The target is a bacterial monooxygenase. The site on it spans helices, strands and a loop, and the binder is a 123-residue nanobody.

Target sequence: MNNHLFIIARIFPKTEFFAQAKQAILSIVPNTLEEEGCLQFAVHEDGKCLFLYEEWRSQEDLEKHYTMPYIAPIFEAYKEWLKEPVEINKLERLV

Starting nanobody: QLQLQESGPGLVKPSETLSLTCTVSGGSVKEFLYLWSWIRQPPGKGLEWIGHIDFLGSTKYNPSLENRVTISVDTSKNQFSLKLSSVTAADTAVYYCARLHILNWPKGLFDYRGQGTLVTVSS

Predicted structure:
């Protein structure tokens, strides 16, 4: 039985800020992957949306991730950069 | 222990703006991954979701109300607020503020809800 947390986060930047929003997420990937509770952190994009597929050991580890000092500047920037609210879906792994 | 308490006028005249504030204690409106929500229950009807504001300050509103709704947050007072403009008698309801973890959106249950406040729209 796998009790890990699987999520997909969708980030919807305004067109004029898409490149900056993408760069900001990519810049924190190495630090995120070093977090003990982070098991996967994969970033994809389709030109309009950034897709973050994530696996965390627990919900508590995801919440800790959001408190990391390298995240705070991104959240401040995203208050201005996002076109729509962030969407986060909890997933069940099938295979 | 987290608590939510609604405040604001219980009587609003037609065409005016309904204004409510939710005071959060035992926790913070800045906390990540939570949706700070307003819901209402008109007399004899079910609960209706009005909208929410997330930890980044982004809002989402019920499409049936969105042209009249503003939800905002005041982090210095640890509060979030509802403004509903151009009210009519149909907006008479018990209004609740509530918190939902973003992982439970849109189908999940609120983990905390205020006691509710009746707002009557009447001349």
């Amino acid at each position: 039985m796998n009790n890990h947390l699987f999520i997909i986060a969708r980030i919807f930047p305004k067109t004029e800020f898409f490149a900056q929003a993408k760069q900001a997420i990519l810049s924190i990937v190495p630090n995120t992957l070093e977090e003990e509770g982070c098991l996967q952190f994969a970033v994809h994009e389709d030109g309009k949306c950034l897709f973050l597929y994530e696996e965390w050991r627990s919900q508590e580890d995801l919440e800790k991730h959001y408190t990391m000092p390298y995240i705070a500047p991104i959240f401040e920037a995203y208050k201005e950069w996002l076109k729509e609210p962030v969407e986060i879906n909890k997933l069940e792994r099938l295979v | 222990q987290l608590q939510l308490q609604e405040s604001g006028p219980g009587l609003v005249k037609p065409s005016e703006t309904l204004s409510l504030t939710c005071t959060v204690s035992g926790g913070s409106v800045k906390e990540f991954l939570y949706l700070w929500s307003w819901i209402r229950q008109p007399p004899g009807k079910g609960l209706e979701w009005i909208g929410h504001i997330d930890f980044l300050g982004s809002t989402k509103y019920n499409p049936s109300l969105e042209n009249r709704v503003t939800i905002s947050v005041d982090t210095s007072k640890n509060q979030f607020s509802l403004k509903l403009s151009s009210v009519t008698a149909a907006d008479t309801a018990v209004y609740y503020c509530a918190r939902l973890h973003i992982l439970n959106w849109p189908k999940g249950l609120f983990d905390y809800r205020g006691q509710g406040t009746l707002v009557t729209v009447s001349s």

Residues are numbered sequentially along each chain, not by an antibody scheme. All structures and outcomes here come from computation rather than experiment.

At the start, the binder's CDR1 rests on the helical part of the site, with Phe32 against target Tyr66, Thr67 and Phe75, and Leu33 against target Leu62, Glu63 and Tyr66. In CDR2, Phe55 meets target Tyr66 and Phe75, Leu56 meets target Phe75, and Ser58 meets target Pro85. In CDR3, His101 hydrogen-bonds to target Gln59 and Glu63, while the binder's Ile102 and Leu103 reach the strands. Each round mutates the best design so far, called the template, and is judged against it.

## Round 1

Built from the template, the Phe32Val + Asp54Gly + Leu103Met variant is predicted to be the far weaker binder. It has no reliable placement on the target, so only the old contacts offer clues. Valine may be too short to replace a ring lying against target Tyr66 and Phe75, and flexible methionine may fit target Leu5 and Ile88 less snugly. No single mutation can be blamed.

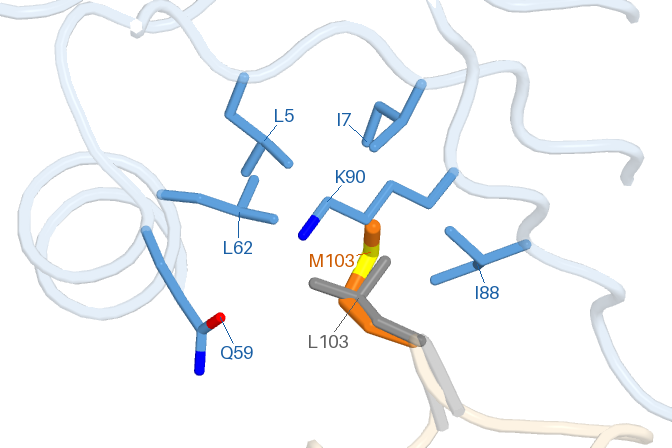
Leu103Met is overlaid on the template's pose near target Leu5, Gln59 and Ile88, with the old side chain gray, the new one orange and target residues blue. Each close-up shows one of several predicted models, with close polar atoms joined by dashes; only those that persist from model to model count as bonds in the text.

## Round 2

The bottom line on Ile102Leu is much poorer predicted binding. Binder Ile102 lies against target Ile88, and with leucine the complex becomes uncertain. The two side chains are equally large and similarly hydrophobic, which suggests that the position of the branch matters in this template.

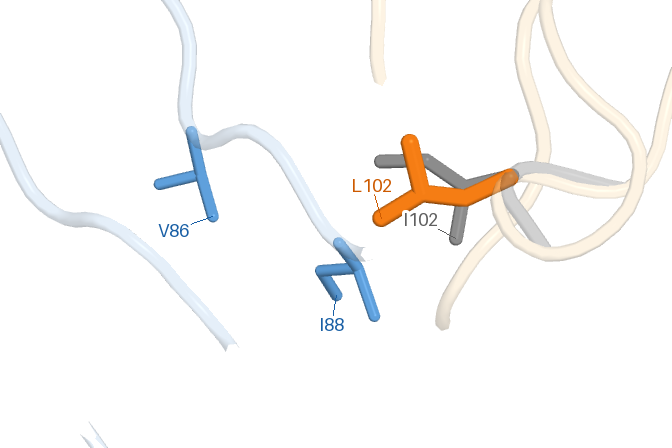
Ile102Leu is overlaid on the template's pose beside target Val86 and Ile88.

## Round 3

Carrying Asp54Glu, the binder is predicted to be severely impaired relative to the template. Binder Asp54 only grazes target Pro85 and Val86, and glutamate keeps its charge, yet no dependable pose emerges. The contacts do not explain so large a loss.

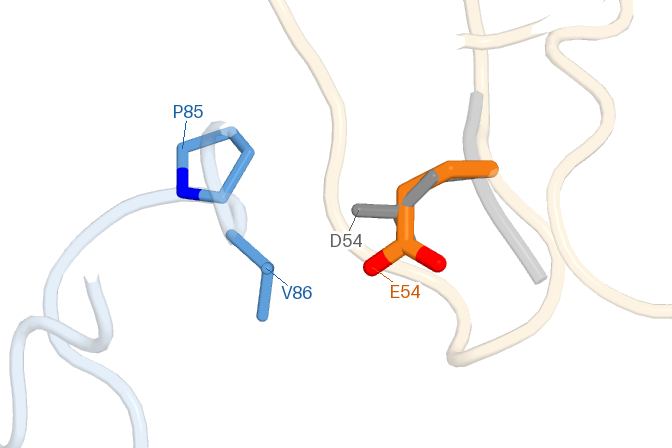
Asp54Glu is overlaid on the template's pose beside target Pro85 and Val86.

## Round 4

Predicted binding after Asp54Tyr + Leu56Asp is far worse than the template's. The variant cannot be placed with confidence. Binder Leu56 offers a nonpolar surface to target Phe75, where aspartate would be costly to bury, though the bulky tyrosine could also be responsible.

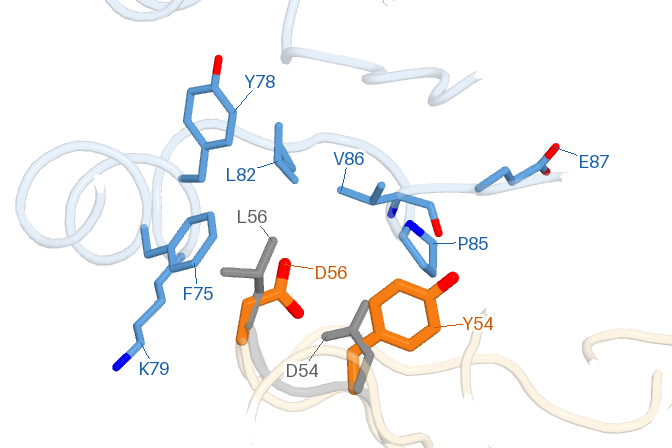
Asp54Tyr + Leu56Asp is overlaid on the template's pose near target Phe75, Lys79, Pro85 and Val86.

## Round 5

The Phe32Ile + Phe55Leu + His101Asp variant is modelled as a far weaker binder than the template. It gives up the binder's rings against target Tyr66 and Phe75, along with the histidine that bonds to target Gln59 and Glu63. With no trustworthy pose and three simultaneous mutations, the cause stays open.

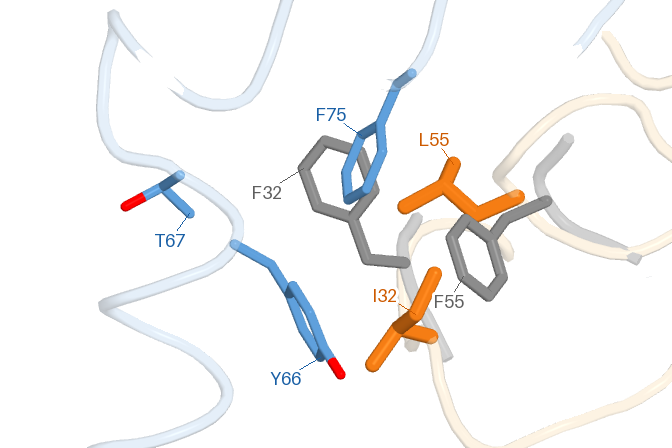
Phe32Ile and Phe55Leu are shown with target Tyr66, Thr67 and Phe75.

## Round 6

For His101Lys, the prediction is binding about unaffected, so the template stays. Lysine trades histidine's hydrogen bonds for packing and a salt bridge with target Glu63. The nanobody also shifts: its Leu56 gains target Lys79, and its Leu103 gains target Leu62 and Tyr66, while its Phe32, Leu33 and Phe55 lose target Thr67, Leu62 and Tyr66, respectively. The gains and losses plausibly cancel.

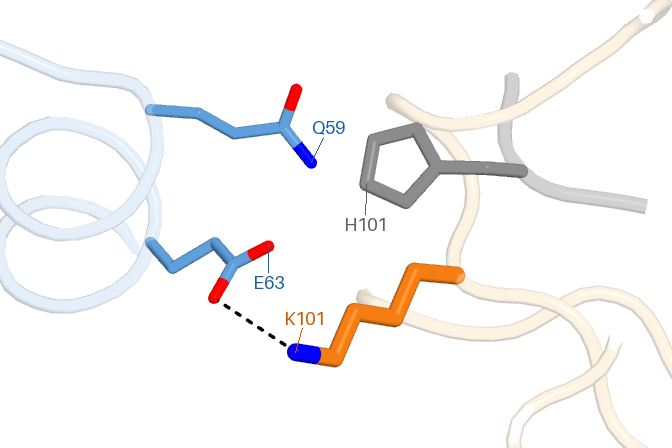
His101Lys is shown with target Gln59 and Glu63.

## Round 7

With Leu56Tyr + Ile102Leu + Leu103Ile, the binder is greatly impaired in computed binding against the template. No convincing complex forms in the model. Tyrosine might crowd target Phe75, and the CDR3 mutations reshape the surface facing target Ile88. Ile102Leu already did this badly alone, so the result says little about its companions.

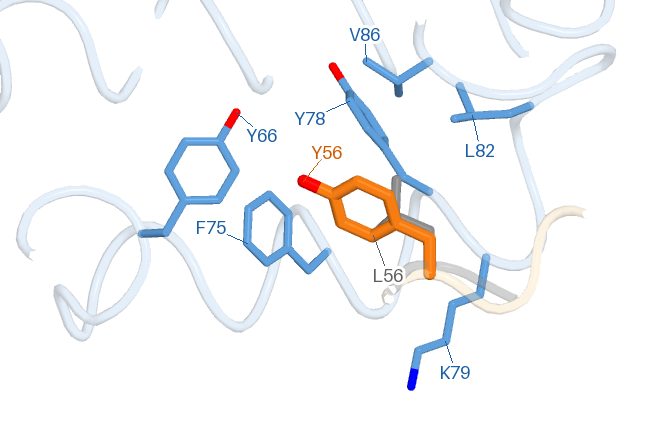
Leu56Tyr is overlaid on the template's pose near target Phe75, Tyr78 and Lys79.

## Round 8

Binding after Ser58Phe + Leu100Gly + His101Asp is predicted to be better than the template's, and this variant becomes the template. Where serine met only target Pro85, phenylalanine spreads along the target loop, over Leu82, Lys83, Glu84 and Pro85. A broad ring suits proline and the nonpolar stretches of its neighbours.

Binder Asp101 merely brushes target Gln59, and binder position 100 makes no lasting contact before or after. The binder's Phe32 also loses target Thr67, and its Phe55 loses target Tyr66. The new ring is the likeliest source of the gain, but it is not tested alone.

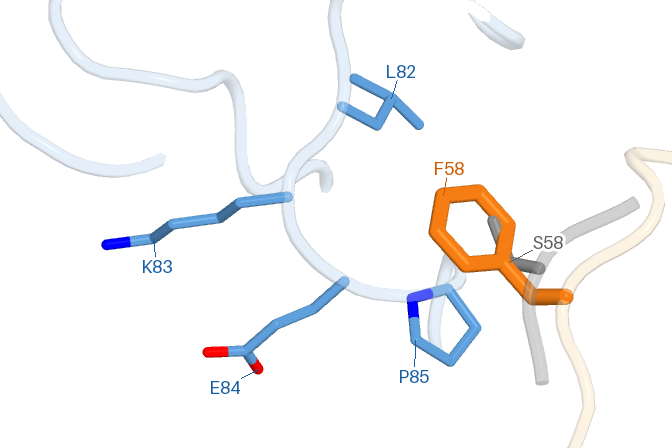
Ser58Phe is shown with target Leu82, Lys83, Glu84 and Pro85.

## Round 9

Made from the new template, Phe58Ser + Asp101His is expected to be the much weaker binder. The ring covering the target loop is gone, and the pose is no longer well defined. This variant is simply the starting design plus Leu100Gly, so glycine alone does not deliver the previous gain. Binder Phe58, Asp101 or both appear necessary.

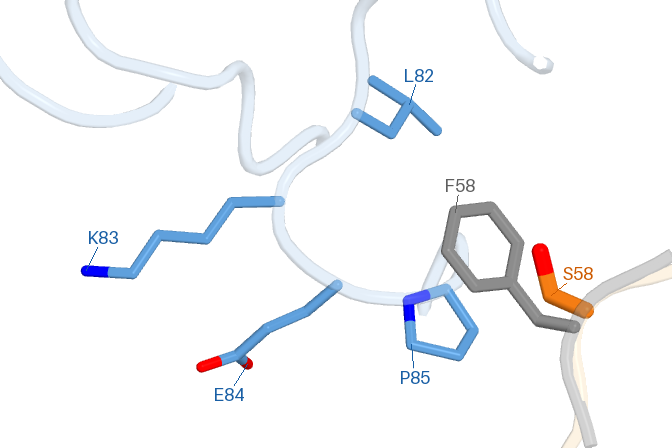
Phe58Ser is shown with target Leu82, Lys83, Glu84 and Pro85.

## Round 10

The verdict on Phe110Tyr is essentially unaffected predicted binding, and the mutation is not kept. Neither ring at this CDR3 position makes persistent contact with the target, so the added hydroxyl probably has nothing there to engage.

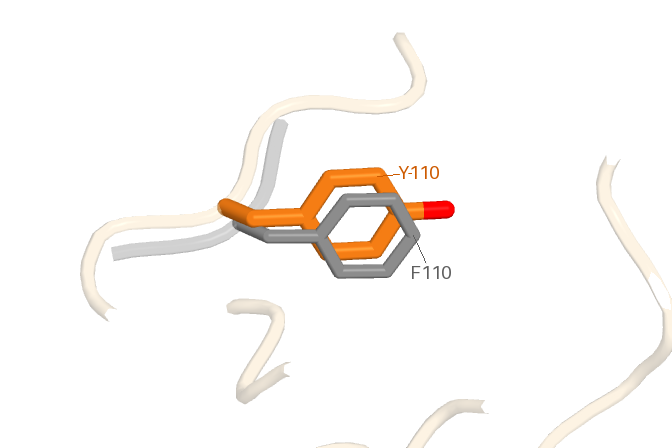
Phe110Tyr is shown with no target residue near enough to draw.

## Round 11

Carrying Tyr34Lys + Ile102Leu, the binder improves on the template in predicted binding, and both mutations go forward. In CDR1, Tyr34 hardly reached target Glu63, whereas lysine forms a salt bridge with it. Binder Leu102 keeps isoleucine's contact with target Ile88.

There are apparent costs: binder Asp101 now sits near the like-charged target Glu63, binder Leu33 loses target Leu62 and Glu63, and binder Leu103 loses target Ile88. The salt bridge may outweigh these, although its effect is not isolated. Notice that Ile102Leu, so damaging in round 2, is tolerated in this changed setting.

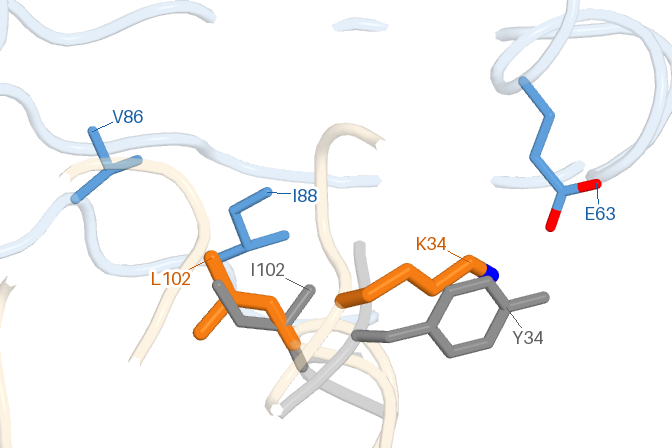
Tyr34Lys + Ile102Leu is shown with target Glu63, Val86 and Ile88.

## Round 12

Modelled binding after Leu56Glu + Leu102Tyr falls far below the template's. The variant finds no clear position on the target. As in round 4, an acid replaces the leucine beside target Phe75, hinting that charge is unwelcome there. However, tyrosine could also be too bulky against target Ile88.

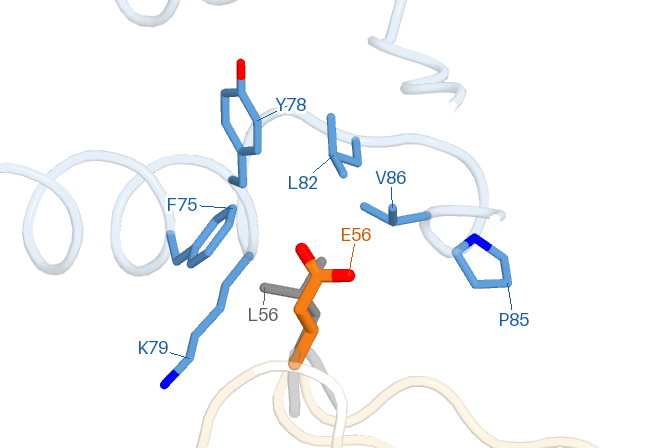
Leu56Glu is overlaid on the template's pose near target Phe75, Tyr78 and Lys79.

## Round 13

The Phe55Ala variant is predicted to be a stronger binder than the template, and replaces it. Binder Phe55 lay against target Phe75, while alanine only skims target Lys79. The gains appear elsewhere: binder Phe32 reaches target Val86, binder Leu33 regains target Leu62, and binder Asp101 hydrogen-bonds to target Gln59. Removing the ring may let the other loops seat better, so a side chain that touches the target is not necessarily helping.

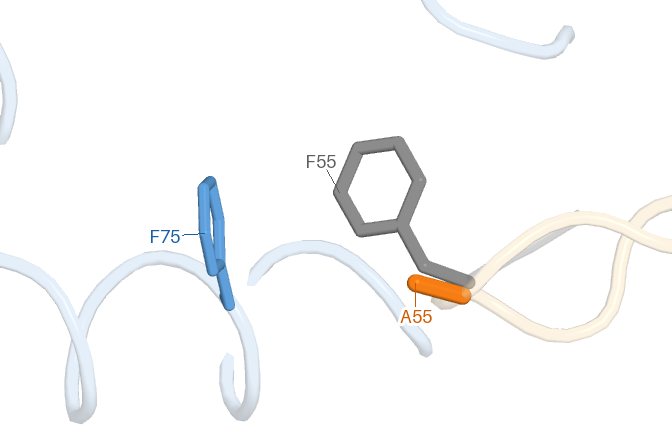
Phe55Ala is shown with target Phe75.

## Round 14

The bottom line on Leu56Lys + Phe58Arg + Leu103Asn is far poorer computed binding. In the template, Leu56 rests on target Phe75 and Lys79, Phe58 on the target loop, and Leu103 on target Gln59 and Ile88. All three become charged or polar, and no credible pose remains. Lost hydrophobic packing is a reasonable inference, though each mutation's share is unknown.

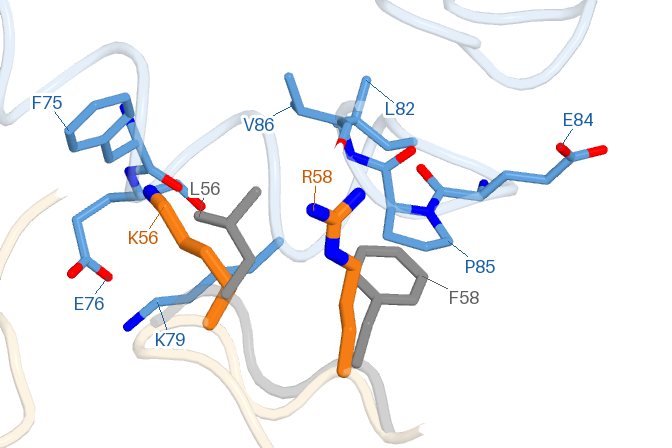
Leu56Lys and Phe58Arg are overlaid on the template's pose near target Phe75, Lys79, Glu84 and Pro85.

## Round 15

With Ala55Phe + Phe58Gly + Leu102Ile, the binder is predicted to be heavily impaired relative to the template. The restored binder Phe55 meets target Tyr66, but glycine scarcely reaches target Pro85, and isoleucine only brushes target Val86 and Ile88.

The nanobody moves as well. Its Phe32 leaves target Phe75 and Val86 for Leu62 and Glu63, and its Leu33 leaves target Leu62 for Gln59. This fits the idea that bulk serves the binder better at position 58 than at 55, without proving it.

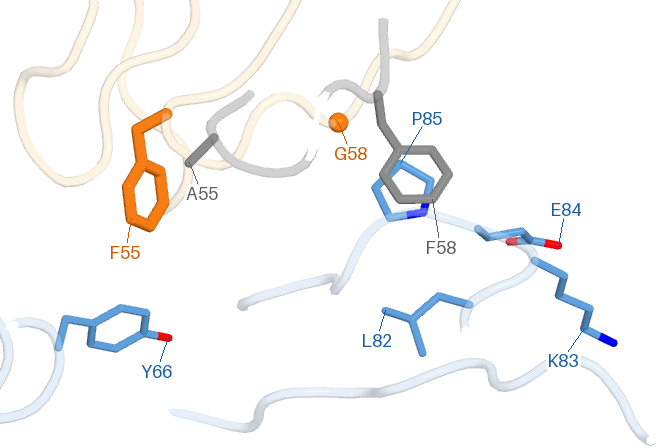
Ala55Phe and Phe58Gly are shown with target Tyr66 and Leu82 through Pro85.

## Round 16

Expected binding after Asn104Asp is roughly on par with that of the template, which is retained. Neither residue at this CDR3 position holds a steady contact with the target, which probably explains why the added charge matters little.

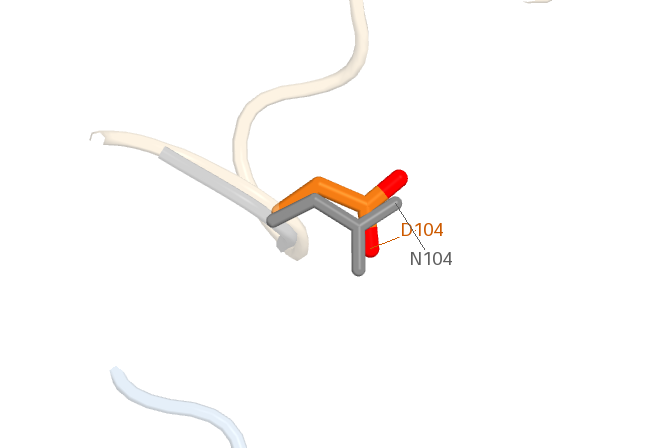
Asn104Asp is shown with no target residue near enough to draw.

## Round 17

Derived from the template, Phe32Trp + Lys34Pro + Asp54Gly is computed to be by far the weaker binder. Its placement is unresolved. Proline cannot make the salt bridge to target Glu63 and may distort the backbone, while tryptophan may overfill the space by target Tyr66, Phe75 and Val86. Glycine could also loosen CDR2.

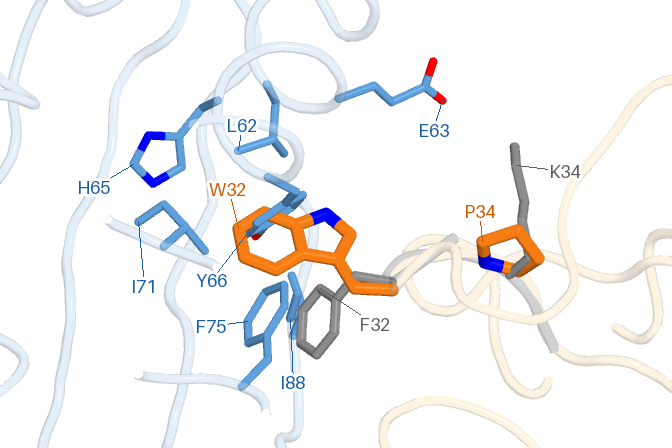
Phe32Trp and Lys34Pro are overlaid on the template's pose near target Glu63, Tyr66 and Phe75.

## Round 18

For Asp54Tyr + Asp101Pro, the prediction is much poorer binding. The model settles on no reliable complex. Proline removes a like charge near target Glu63, but also the side chain that hydrogen-bonds to target Gln59, and it constrains CDR3. Every variant replacing binder Asp54 has fared badly, so that residue may support the shape of CDR2 despite its faint contact with target Pro85.

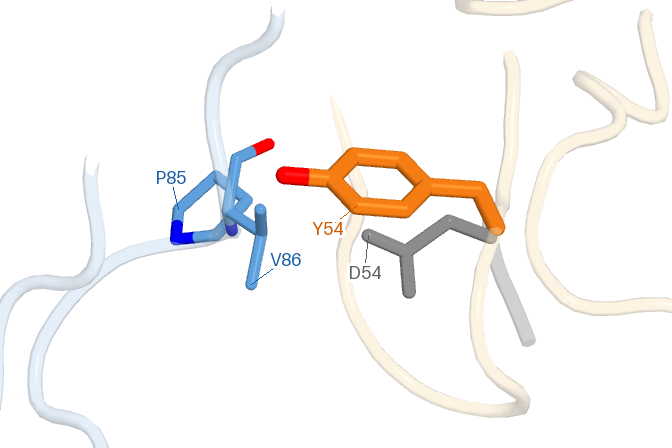
Asp54Tyr is overlaid on the template's pose beside target Pro85 and Val86.

## The resulting design

The best design is the template from round 13, carrying Tyr34Lys + Phe55Ala + Ser58Phe + Leu100Gly + His101Asp + Ile102Leu. It is predicted to bind far better than the start, with moderate confidence in the modelled interface.

Final nanobody: QLQLQESGPGLVKPSETLSLTCTVSGGSVKEFLKLWSWIRQPPGKGLEWIGHIDALGFTKYNPSLENRVTISVDTSKNQFSLKLSSVTAADTAVYYCARGDLLNWPKGLFDYRGQGTLVTVSS

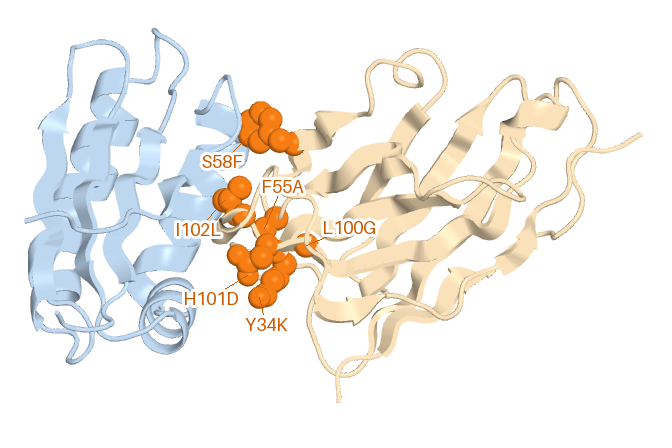
The whole final complex is shown with the target pale blue, the binder pale orange and side chains that differ from the start as orange spheres.

For this target, the predictions favor a largely hydrophobic interface. On the binder, that means Phe32 against target Tyr66, Phe75 and Val86, Leu33 against target Leu62 and Tyr66, and Leu56 against target Phe75 and Lys79. They also favor an aromatic ring at binder position 58 along the target loop, a small side chain at 55, and aliphatic residues at 102 and 103 over target Ile88, with the choice at 102 depending on the surrounding sequence.

The favored polar contacts are a salt bridge from binder Lys34 to target Glu63 and a hydrogen bond from binder position 101 to target Gln59. Conservative mutations at binder positions 104 and 110 make little difference.

The predictions argue against replacing binder Asp54, even with glutamate. More tentatively, since those mutations came in combinations, they argue against resizing the binder's Phe32, putting proline at its positions 34 or 101, or placing charged or polar side chains at its positions 56, 58 and 103.